# Substitutions in a minibinder against a VOC domain-containing protein

The target is a VOC domain-containing protein, with the sequence: MLTVLPIRYVADIEASRSFYTGLGLIFRSEESVPVWAHLAAGAGAVGLHDASVSKGRPAGTVELGFSTDEKLEDVAARLTAAGYAHELVEEDFGRSIRVTDPDGVVVQIQEIDTDTMRRAQSLL

The starting minibinder, 63 residues long, is: SISERDFRGLSTSELVSRMEAILALPSLTAEDEARFRALAGVHRKRGSFFNGDPEEILARKRQ

Folding the sequences together gives this model.
């Protein structure tokens, strides 16, 4: 199942986390790392990404995105059968499928591996 | 010779596991350090979450 995961690229994660939790979103520390805060919003979530470490996404950027509990190979097969061009990519946070919508916007379907993200950051 | 090409096909979880294993050794050979640099290089090219300088990490390990 795909779940919406809009991403806000922000200048100050702690300030933005305080703002959105004040709106009623729920911070999930177990799904977060210092550069990424996961905020539950009903069945979906908002991700706050530190803009200073992102590539080409300054603070203020909003991207539509999705997370999934499906195997990404199964998602890719479904997209191929439906005629959607896509790319399965190893990311530093896990894996993603990248799909370009009719307006040329790249959206991601993400398999996020928080444990690997934490372990990578611990090497610092 | 050890290059990033040798590790490009690994999952990110496997890249991190191999880097952890190298840093867990009591001391590092030149080959161990070369392997760490190659693994870190592949990981850093995938994104922004691993933002450490492999030379600073290796320098701390030597101390």
């Amino acid at each position: 199942m795909l779940t919406v995961l809009p991403i806000r690229y922000v200048a100050d994660i702690e300030a933005s986390r305080s703002f959105y939790t004040g709106l009623g979103l729920i911070f999930r520390s177990e799904e977060s790392v210092p550069v990424w805060a996961h905020l539950a919003a009903g069945a979906g979530a908002v991700g706050l990404h530190d803009a200073s470490v992102s590539k080409g996404r300054p603070a203020g950027t909003v991207e539509l995105g999705f997370s999934t509990d499906e195997k990404l190979e199964d998602v890719a097969a479904r997209l191929t059968a439906a005629g959607y061009a896509h790319e399965l990519v190893e990311e530093d946070f896990g894996r993603s499928i990248r799909v370009t919508d009719p307006d040329g916007v790249v959206v991601q379907i993400q398999e996020i591996d928080t444990d690997t993200m934490r372990r990578a950051q611990s090497l610092l | 010779s050890i290059s990033e090409r040798d590790f490009r096909g690994l999952s990110t979880s496997e890249l991190v596991s191999r880097m952890e294993a190298i840093l867990a050794l009591p001391s590092l050979t030149a080959e161990d350090e070369a392997r760490f640099r190659a693994l870190a290089g592949v990981h850093r090219k995938r994104g922004s979450f691993f933002n450490g300088d492999p030379e600073e990490i290796l320098a701390r390990k030597r101390q």

All structures and effects described here come from computation, and none has been checked at the bench.

## Step 1: F50I

The starting design is our first reference. Its loop residue F50, which rests against target A120 and L124, becomes isoleucine. Against the reference, F50I is predicted to bind more weakly, so F50 stays. The variant cannot be placed reliably on the target, leaving no contacts to inspect. A short, branched side chain may be a poor stand-in for the broad ring.

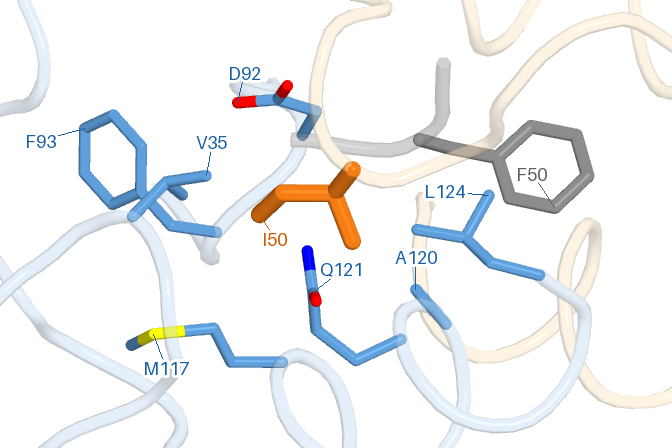
F50I, with the old side chain gray, the new one orange and target residues, including A120 and L124, blue. Only one of the repeated predictions is pictured each time, with dashes for its possible hydrogen bonds; the description keeps to bonds found in a majority of the models.

## Step 2: F49L and G52L

In the same loop, binder F49 sits among target V35, W36, H49, D92, F93 and M117, while G52 only grazes target L124. The predicted consequence of F49L with G52L is greatly strengthened binding, and this variant becomes the reference.

L49 occupies much the same pocket and keeps the backbone hydrogen bond to target D92, and L52 now leans on target L124. Binder F50 gives up L124 for target D92 and M117. A smaller residue at 49 may let the loop settle better while L52 adds nonpolar contact, but their contributions cannot be separated.

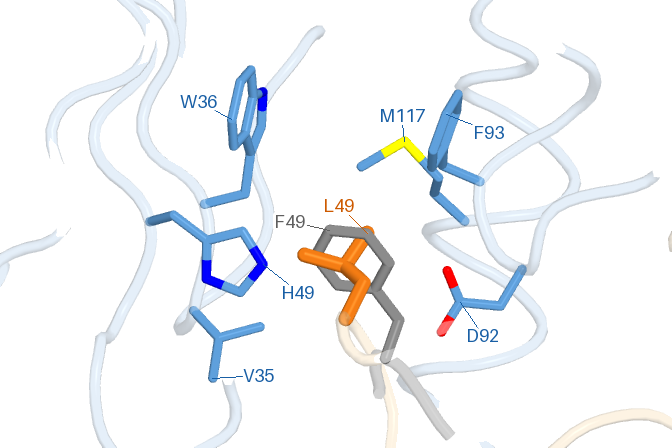
F49L among target V35, W36, H49, D92, F93 and M117.

## Step 3: S11R

Binder S11, in the loop before helix 1, hardly reaches target E90. Following S11R, the binder is expected to hold the target more tightly, and the substitution joins the reference. The arginine forms salt bridges with target E90 and E111. It also lies against target R95, a like charge, but pairing with the acidic side chains probably outweighs that repulsion.

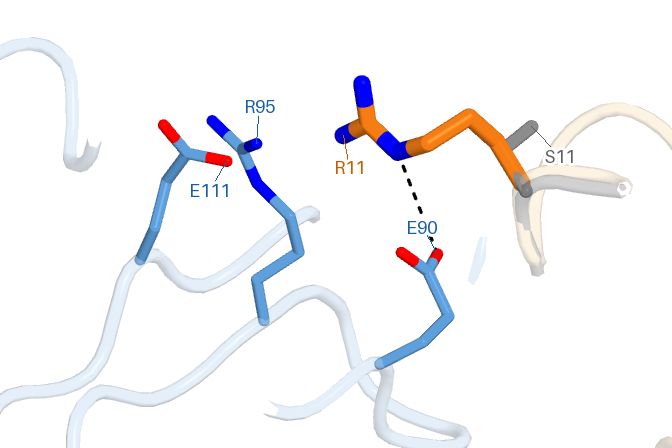
S11R beside target E90, R95 and E111.

## Step 4: S48G

Binder loop residue S48 hydrogen-bonds to target E91, touches F93, and bonds through its backbone to target H49 and D92. In the S48G variant, the modelled association is weaker than in the reference, so serine stays. Of those contacts only the bond to H49 survives, and binder G47 loses its bond to target K55. Removing the hydroxyl and freeing the backbone probably loosens the loop.

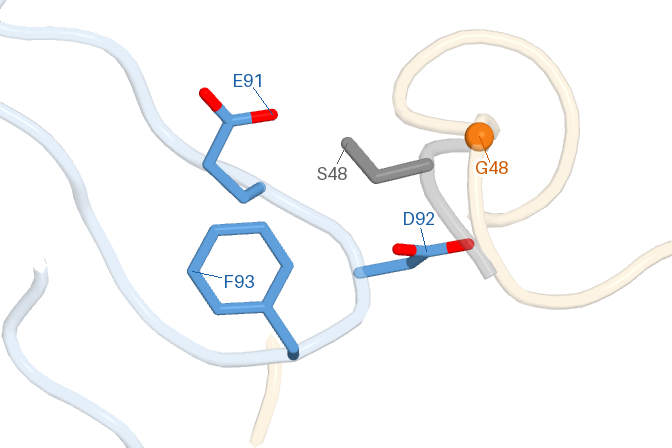
S48G with target E91, D92 and F93.

## Step 5: H43R and L52F

H43, in binder helix 2, lies against target D92, and loop residue L52 against target L124. Much weaker binding is computed for H43R with L52F, and neither is kept. F52 still touches L124, but R43 moves to target A120, and binder S48 loses its bonds to target H49 and E91. The loop seems disturbed, though this pair alone cannot tell us by which substitution.

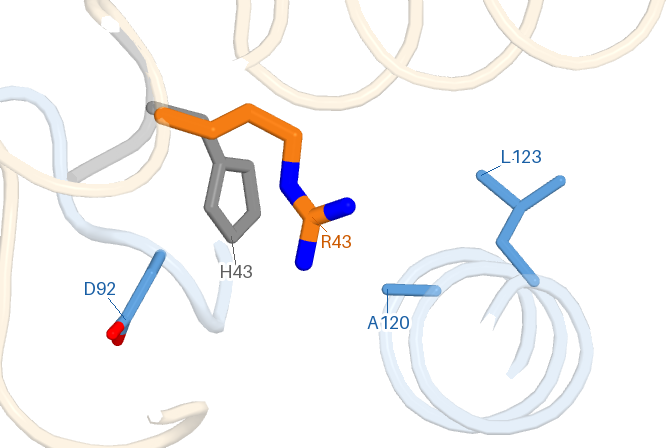
H43R with target D92, A120 and L123.

## Step 6: L52Y

Binder L52, in contact with target L124, now becomes tyrosine. Compared with the reference, L52Y is predicted to be about equivalent, and leucine is retained. The tyrosine meets the same target residue, while a few contacts come and go elsewhere. Apparently either an aliphatic or an aromatic side chain can cover L124.

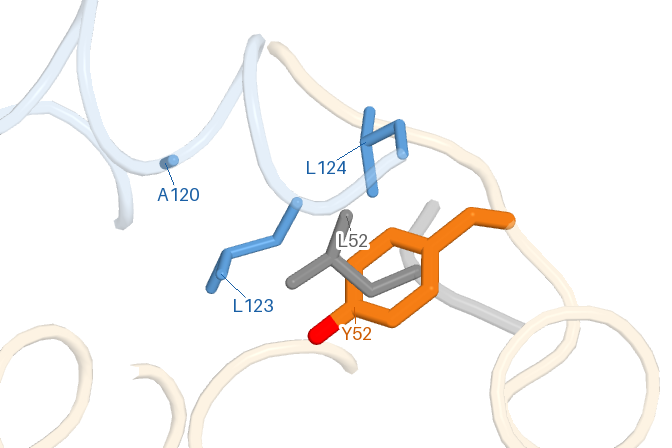
L52Y near target A120, L123 and L124.

## Step 7: E20A and L49F

E20, in binder helix 1, forms a salt bridge with target R119, and loop residue L49 nestles among target W36, H49, F93 and M117. The modelled consequence of E20A with L49F is severely weakened binding, and the reference stands. No trustworthy arrangement of the complex emerges. Alanine cannot make the salt bridge, and the returning phenylalanine may crowd the pocket; either or both could be responsible.

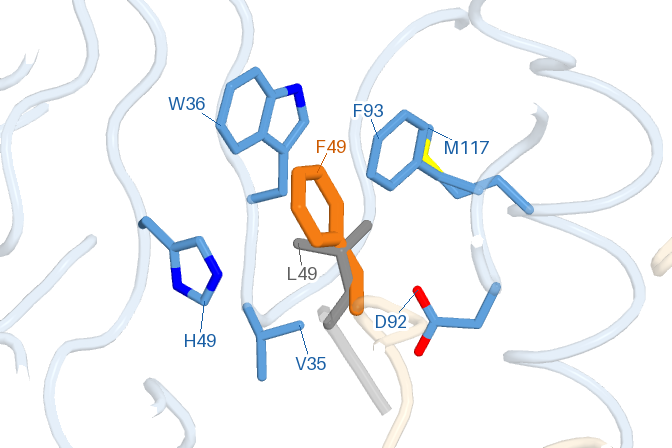
L49F, with the variant laid onto the earlier design's pose, among target V35, W36, H49, F93 and M117.

## Step 8: F50M

In the reference, binder loop residue F50 touches target V33, D92, M117, A120 and Q121. Following F50M, the binder is predicted to hold the target less tightly, so phenylalanine remains. Methionine keeps the backbone bond to D92 but no longer reaches V33 or M117. Taken with F50I, this suggests that the site favors the ring's shape over hydrophobicity alone.

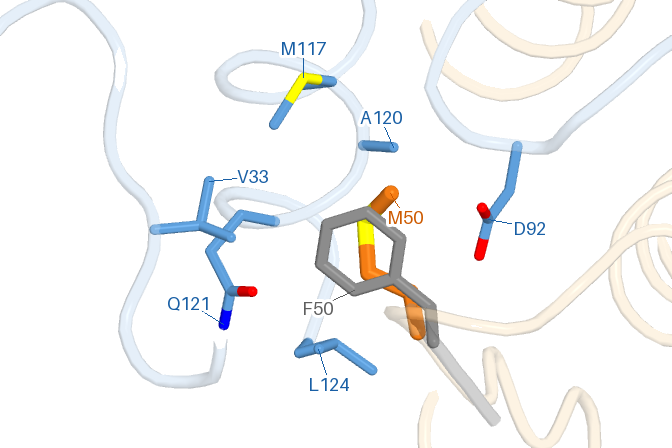
F50M among target V33, D92, M117, A120 and Q121.

## Step 9: G47H and L52W

In the binder's loop, G47 bonds through its backbone to target K55, and L52 covers target L124. In the variant with G47H and L52W, predicted binding is weaker than in the reference, and both are dropped. H47 adds packing against K55 and a hydrogen bond to the backbone of target V53, while W52 stays on L124. However, binder S48 loses target E91 and binder F50 loses target V33, so extra bulk at either site may displace the neighbors.

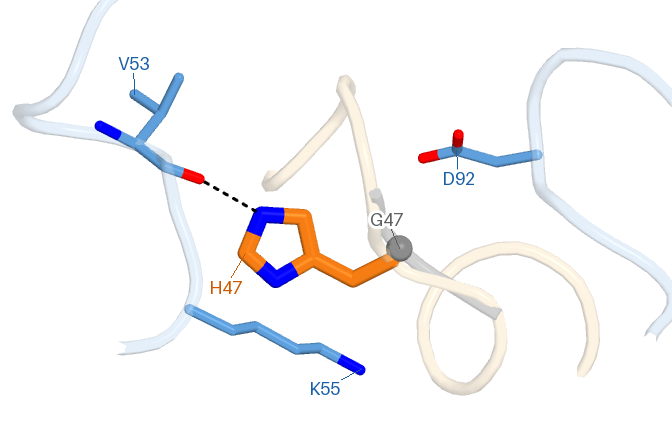
G47H with target V53, K55 and D92.

## Step 10: R46N and I57L

R46, in binder helix 2, lies along target E90, E91 and D92, and I57, in helix 3, meets target L123. The computation for R46N with I57L gives far weaker binding, leaving the reference unchanged. N46 touches the same acidic stretch, L57 nearly loses L123, and binder R11 loses its salt bridges. Removing a positive charge beside those carboxylates is a plausible cost, although I57L may contribute too.

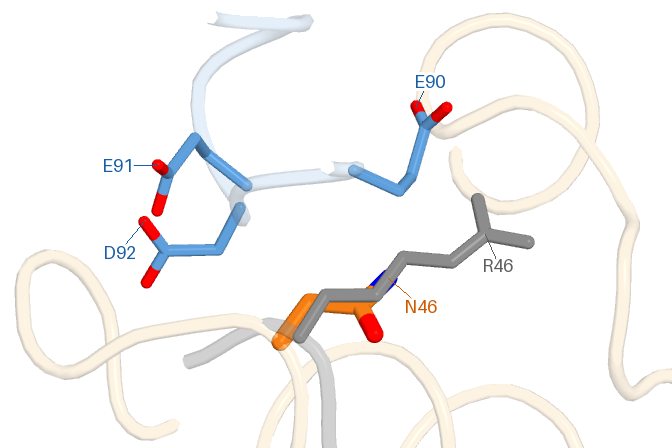
R46N against target E90, E91 and D92.

## Step 11: R11M and R46K

Both binder arginines face acidic residues: loop residue R11 pairs with target E90 and E111, and R46 in helix 2 runs along target E90 to D92. Against the reference, R11M with R46K is predicted to be far weaker, and it is set aside. Its position on the target is too uncertain for contacts to be read. Methionine cannot form the salt bridges, which probably matters, and whether lysine alone would serve at 46 remains open.

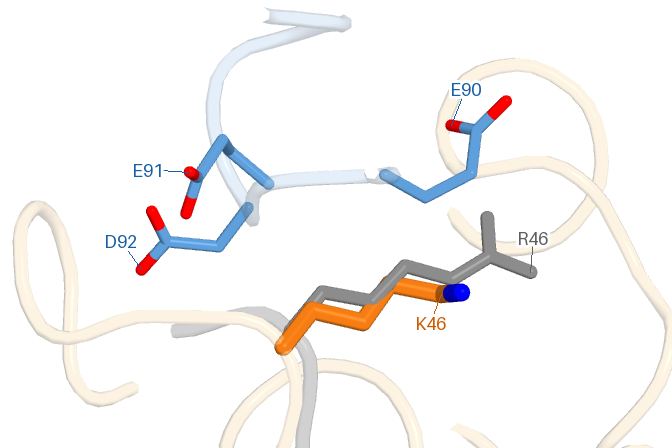
R46K with target E90, E91 and D92.

## Step 12: E20R and N51G

In the binder, E20 of helix 1 pairs with target R119, while loop residue N51 just brushes target L124. The expected consequence of E20R with N51G is greatly weakened binding, so neither is carried forward. R20 finds a hydrogen bond to target S122 but puts a positive charge beside R119, and G51 makes only glancing contact with target V35 and V53. Trading attraction for repulsion is the likelier cause, though a more flexible loop could add to it.

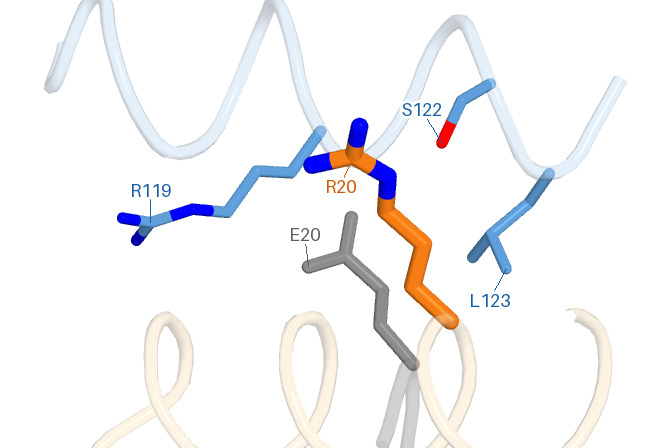
E20R near target R119, S122 and L123.

## Step 13: E20V

Here binder E20, the helix 1 partner of target R119, changes on its own. Following E20V, the binder is predicted to grip the target far less tightly, and glutamate stays. Valine touches target L123 instead, and binder G47 and S48 lose backbone bonds to target K55 and H49. The new nonpolar contact apparently cannot make up for the salt bridge.

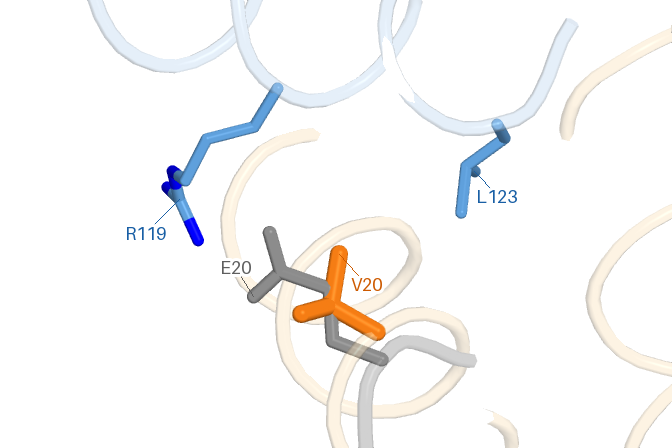
E20V with target R119 and L123.

## Step 14: H43F and L49N

Binder H43 in helix 2 rests on target D92, and loop residue L49 fills the pocket of target W36, H49, F93 and M117. In the variant with H43F and L49N, modelled binding is about as strong as in the reference, which is kept. F43 touches target D92 and A120, while N49 exchanges the nonpolar packing for hydrogen bonds to target H49 and D92. Those bonds may compensate, or one substitution may be offsetting the other.

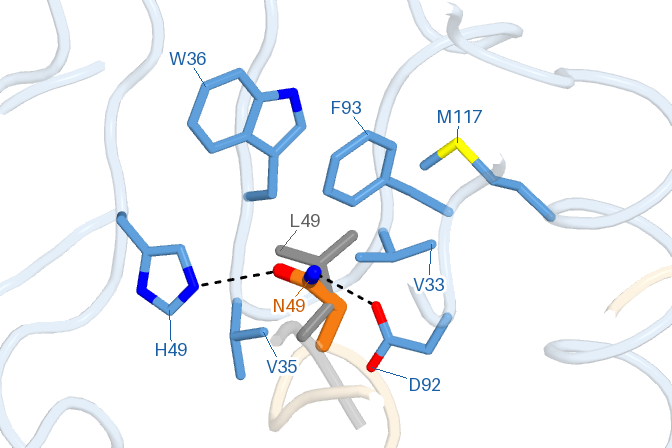
L49N among target W36, H49, D92, F93 and M117.

## Step 15: T12E

T12, in binder helix 1, hydrogen-bonds to target E90 and to the backbone of target E91. Far weaker binding is computed for T12E, so threonine is retained. E12 keeps its own backbone bond to E90 and still touches target D92 and T116, but the side-chain hydrogen bonds are gone. Replacing a hydroxyl donor with a carboxylate in such acidic surroundings probably adds repulsion as well.

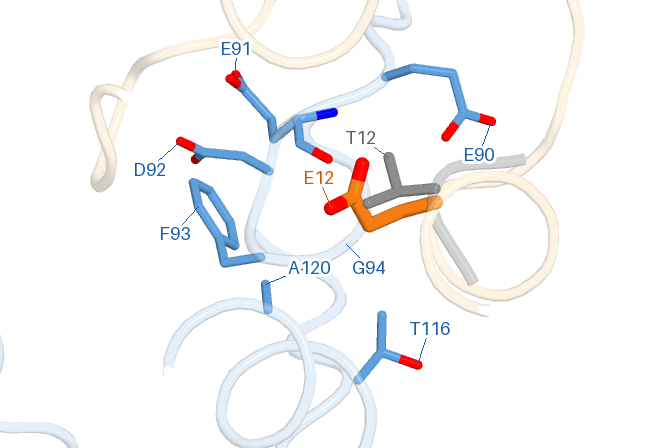
T12E with target E90, E91, D92 and T116.

## Step 16: H43R

Binder H43, lying against target D92 from helix 2, becomes arginine, this time alone. Compared with the reference, H43R is predicted to be much weaker, and it is not adopted. R43 does gain a salt bridge with D92 and a bond to the backbone of target A120. Yet binder T12, G47 and S48 lose hydrogen bonds to target E90, K55 and E91, respectively. Fitting the long side chain seems to disturb the surrounding network, which could also account for step 5 without any cost from L52F.

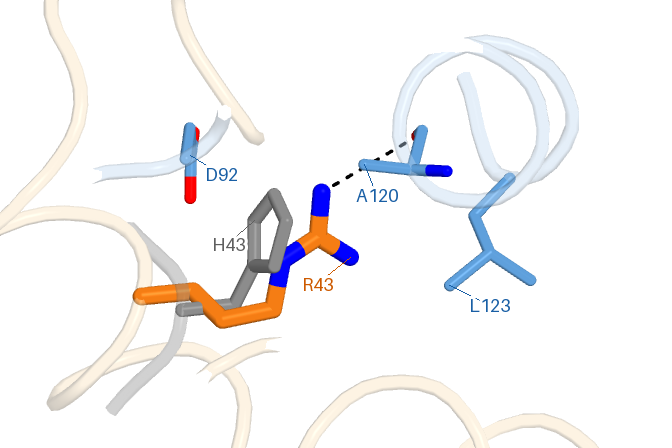
H43R near target D92, A120 and L123.

## Step 17: H43F

The same binder histidine, against target D92, now becomes phenylalanine with no other substitution. Following H43F, the binder is expected to hold the target about as tightly as the reference, which stays in place. The ring keeps D92 and adds target A120 without altering other contacts, so it seems to fit much as histidine does. This suggests that L49N was also roughly neutral in step 14.

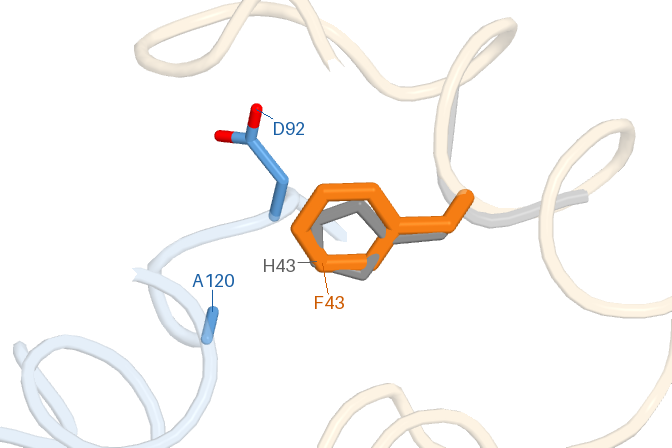
H43F with target D92 and A120.

## Step 18: E20L and L52E

Binder E20 in helix 1 bridges to target R119, and loop residue L52 lies on target L124. In the variant with E20L and L52E, the predicted association is far weaker than in the reference, and neither is kept. The binder shifts on the target: L20 meets target A120 and L123, E52 finds no lasting partner, and binder R11 loses its bridge to target E111. Losing the R119 pairing fits the other results at position 20, though a charge facing nonpolar L124 may also hurt.

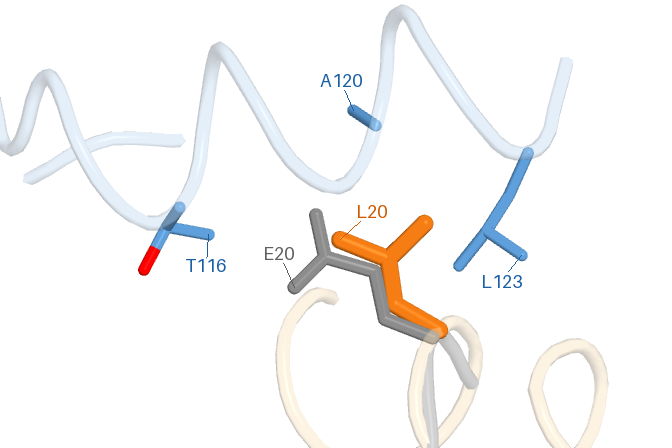
E20L, with the old binder laid onto the new pose, near target T116, A120 and L123.

## The design with S11R, F49L and G52L

The best design overall is the reference from step 3. It is predicted to bind far better than the starting design, and its interface is modelled with confidence.

Its sequence is: SISERDFRGLRTSELVSRMEAILALPSLTAEDEARFRALAGVHRKRGSLFNLDPEEILARKRQ

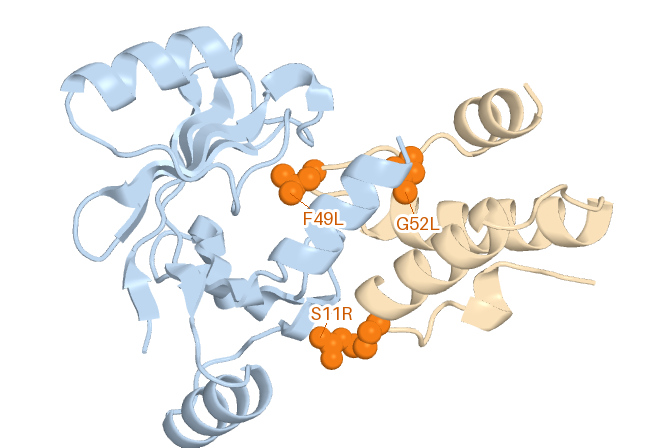
The whole final complex, with the target pale blue, the binder pale orange and the side chains that differ from the start as orange spheres.

## What this target wants from a binder

Around target E90 to D92 and E111, the predictions favor positive charge and hydrogen-bond donors: arginine at binder position 11, threonine rather than glutamate at 12, and probably arginine at 46, which was only replaced alongside other substitutions. Opposite target R119 they favor glutamate at 20, since every variant lacking it fares much worse.

In the binder's loop, they favor serine over glycine at 48, phenylalanine at 50, and a medium-sized residue at 49, where leucine and apparently asparagine both serve. Leucine or tyrosine at 52 covers target L124. Nearby, helix position 43 accepts histidine or phenylalanine.

The predictions argue against isoleucine or methionine at 50, nonpolar or positive residues at 20, and arginine at 43. That arginine shows why a new salt bridge has to be weighed against the hydrogen bonds lost around it.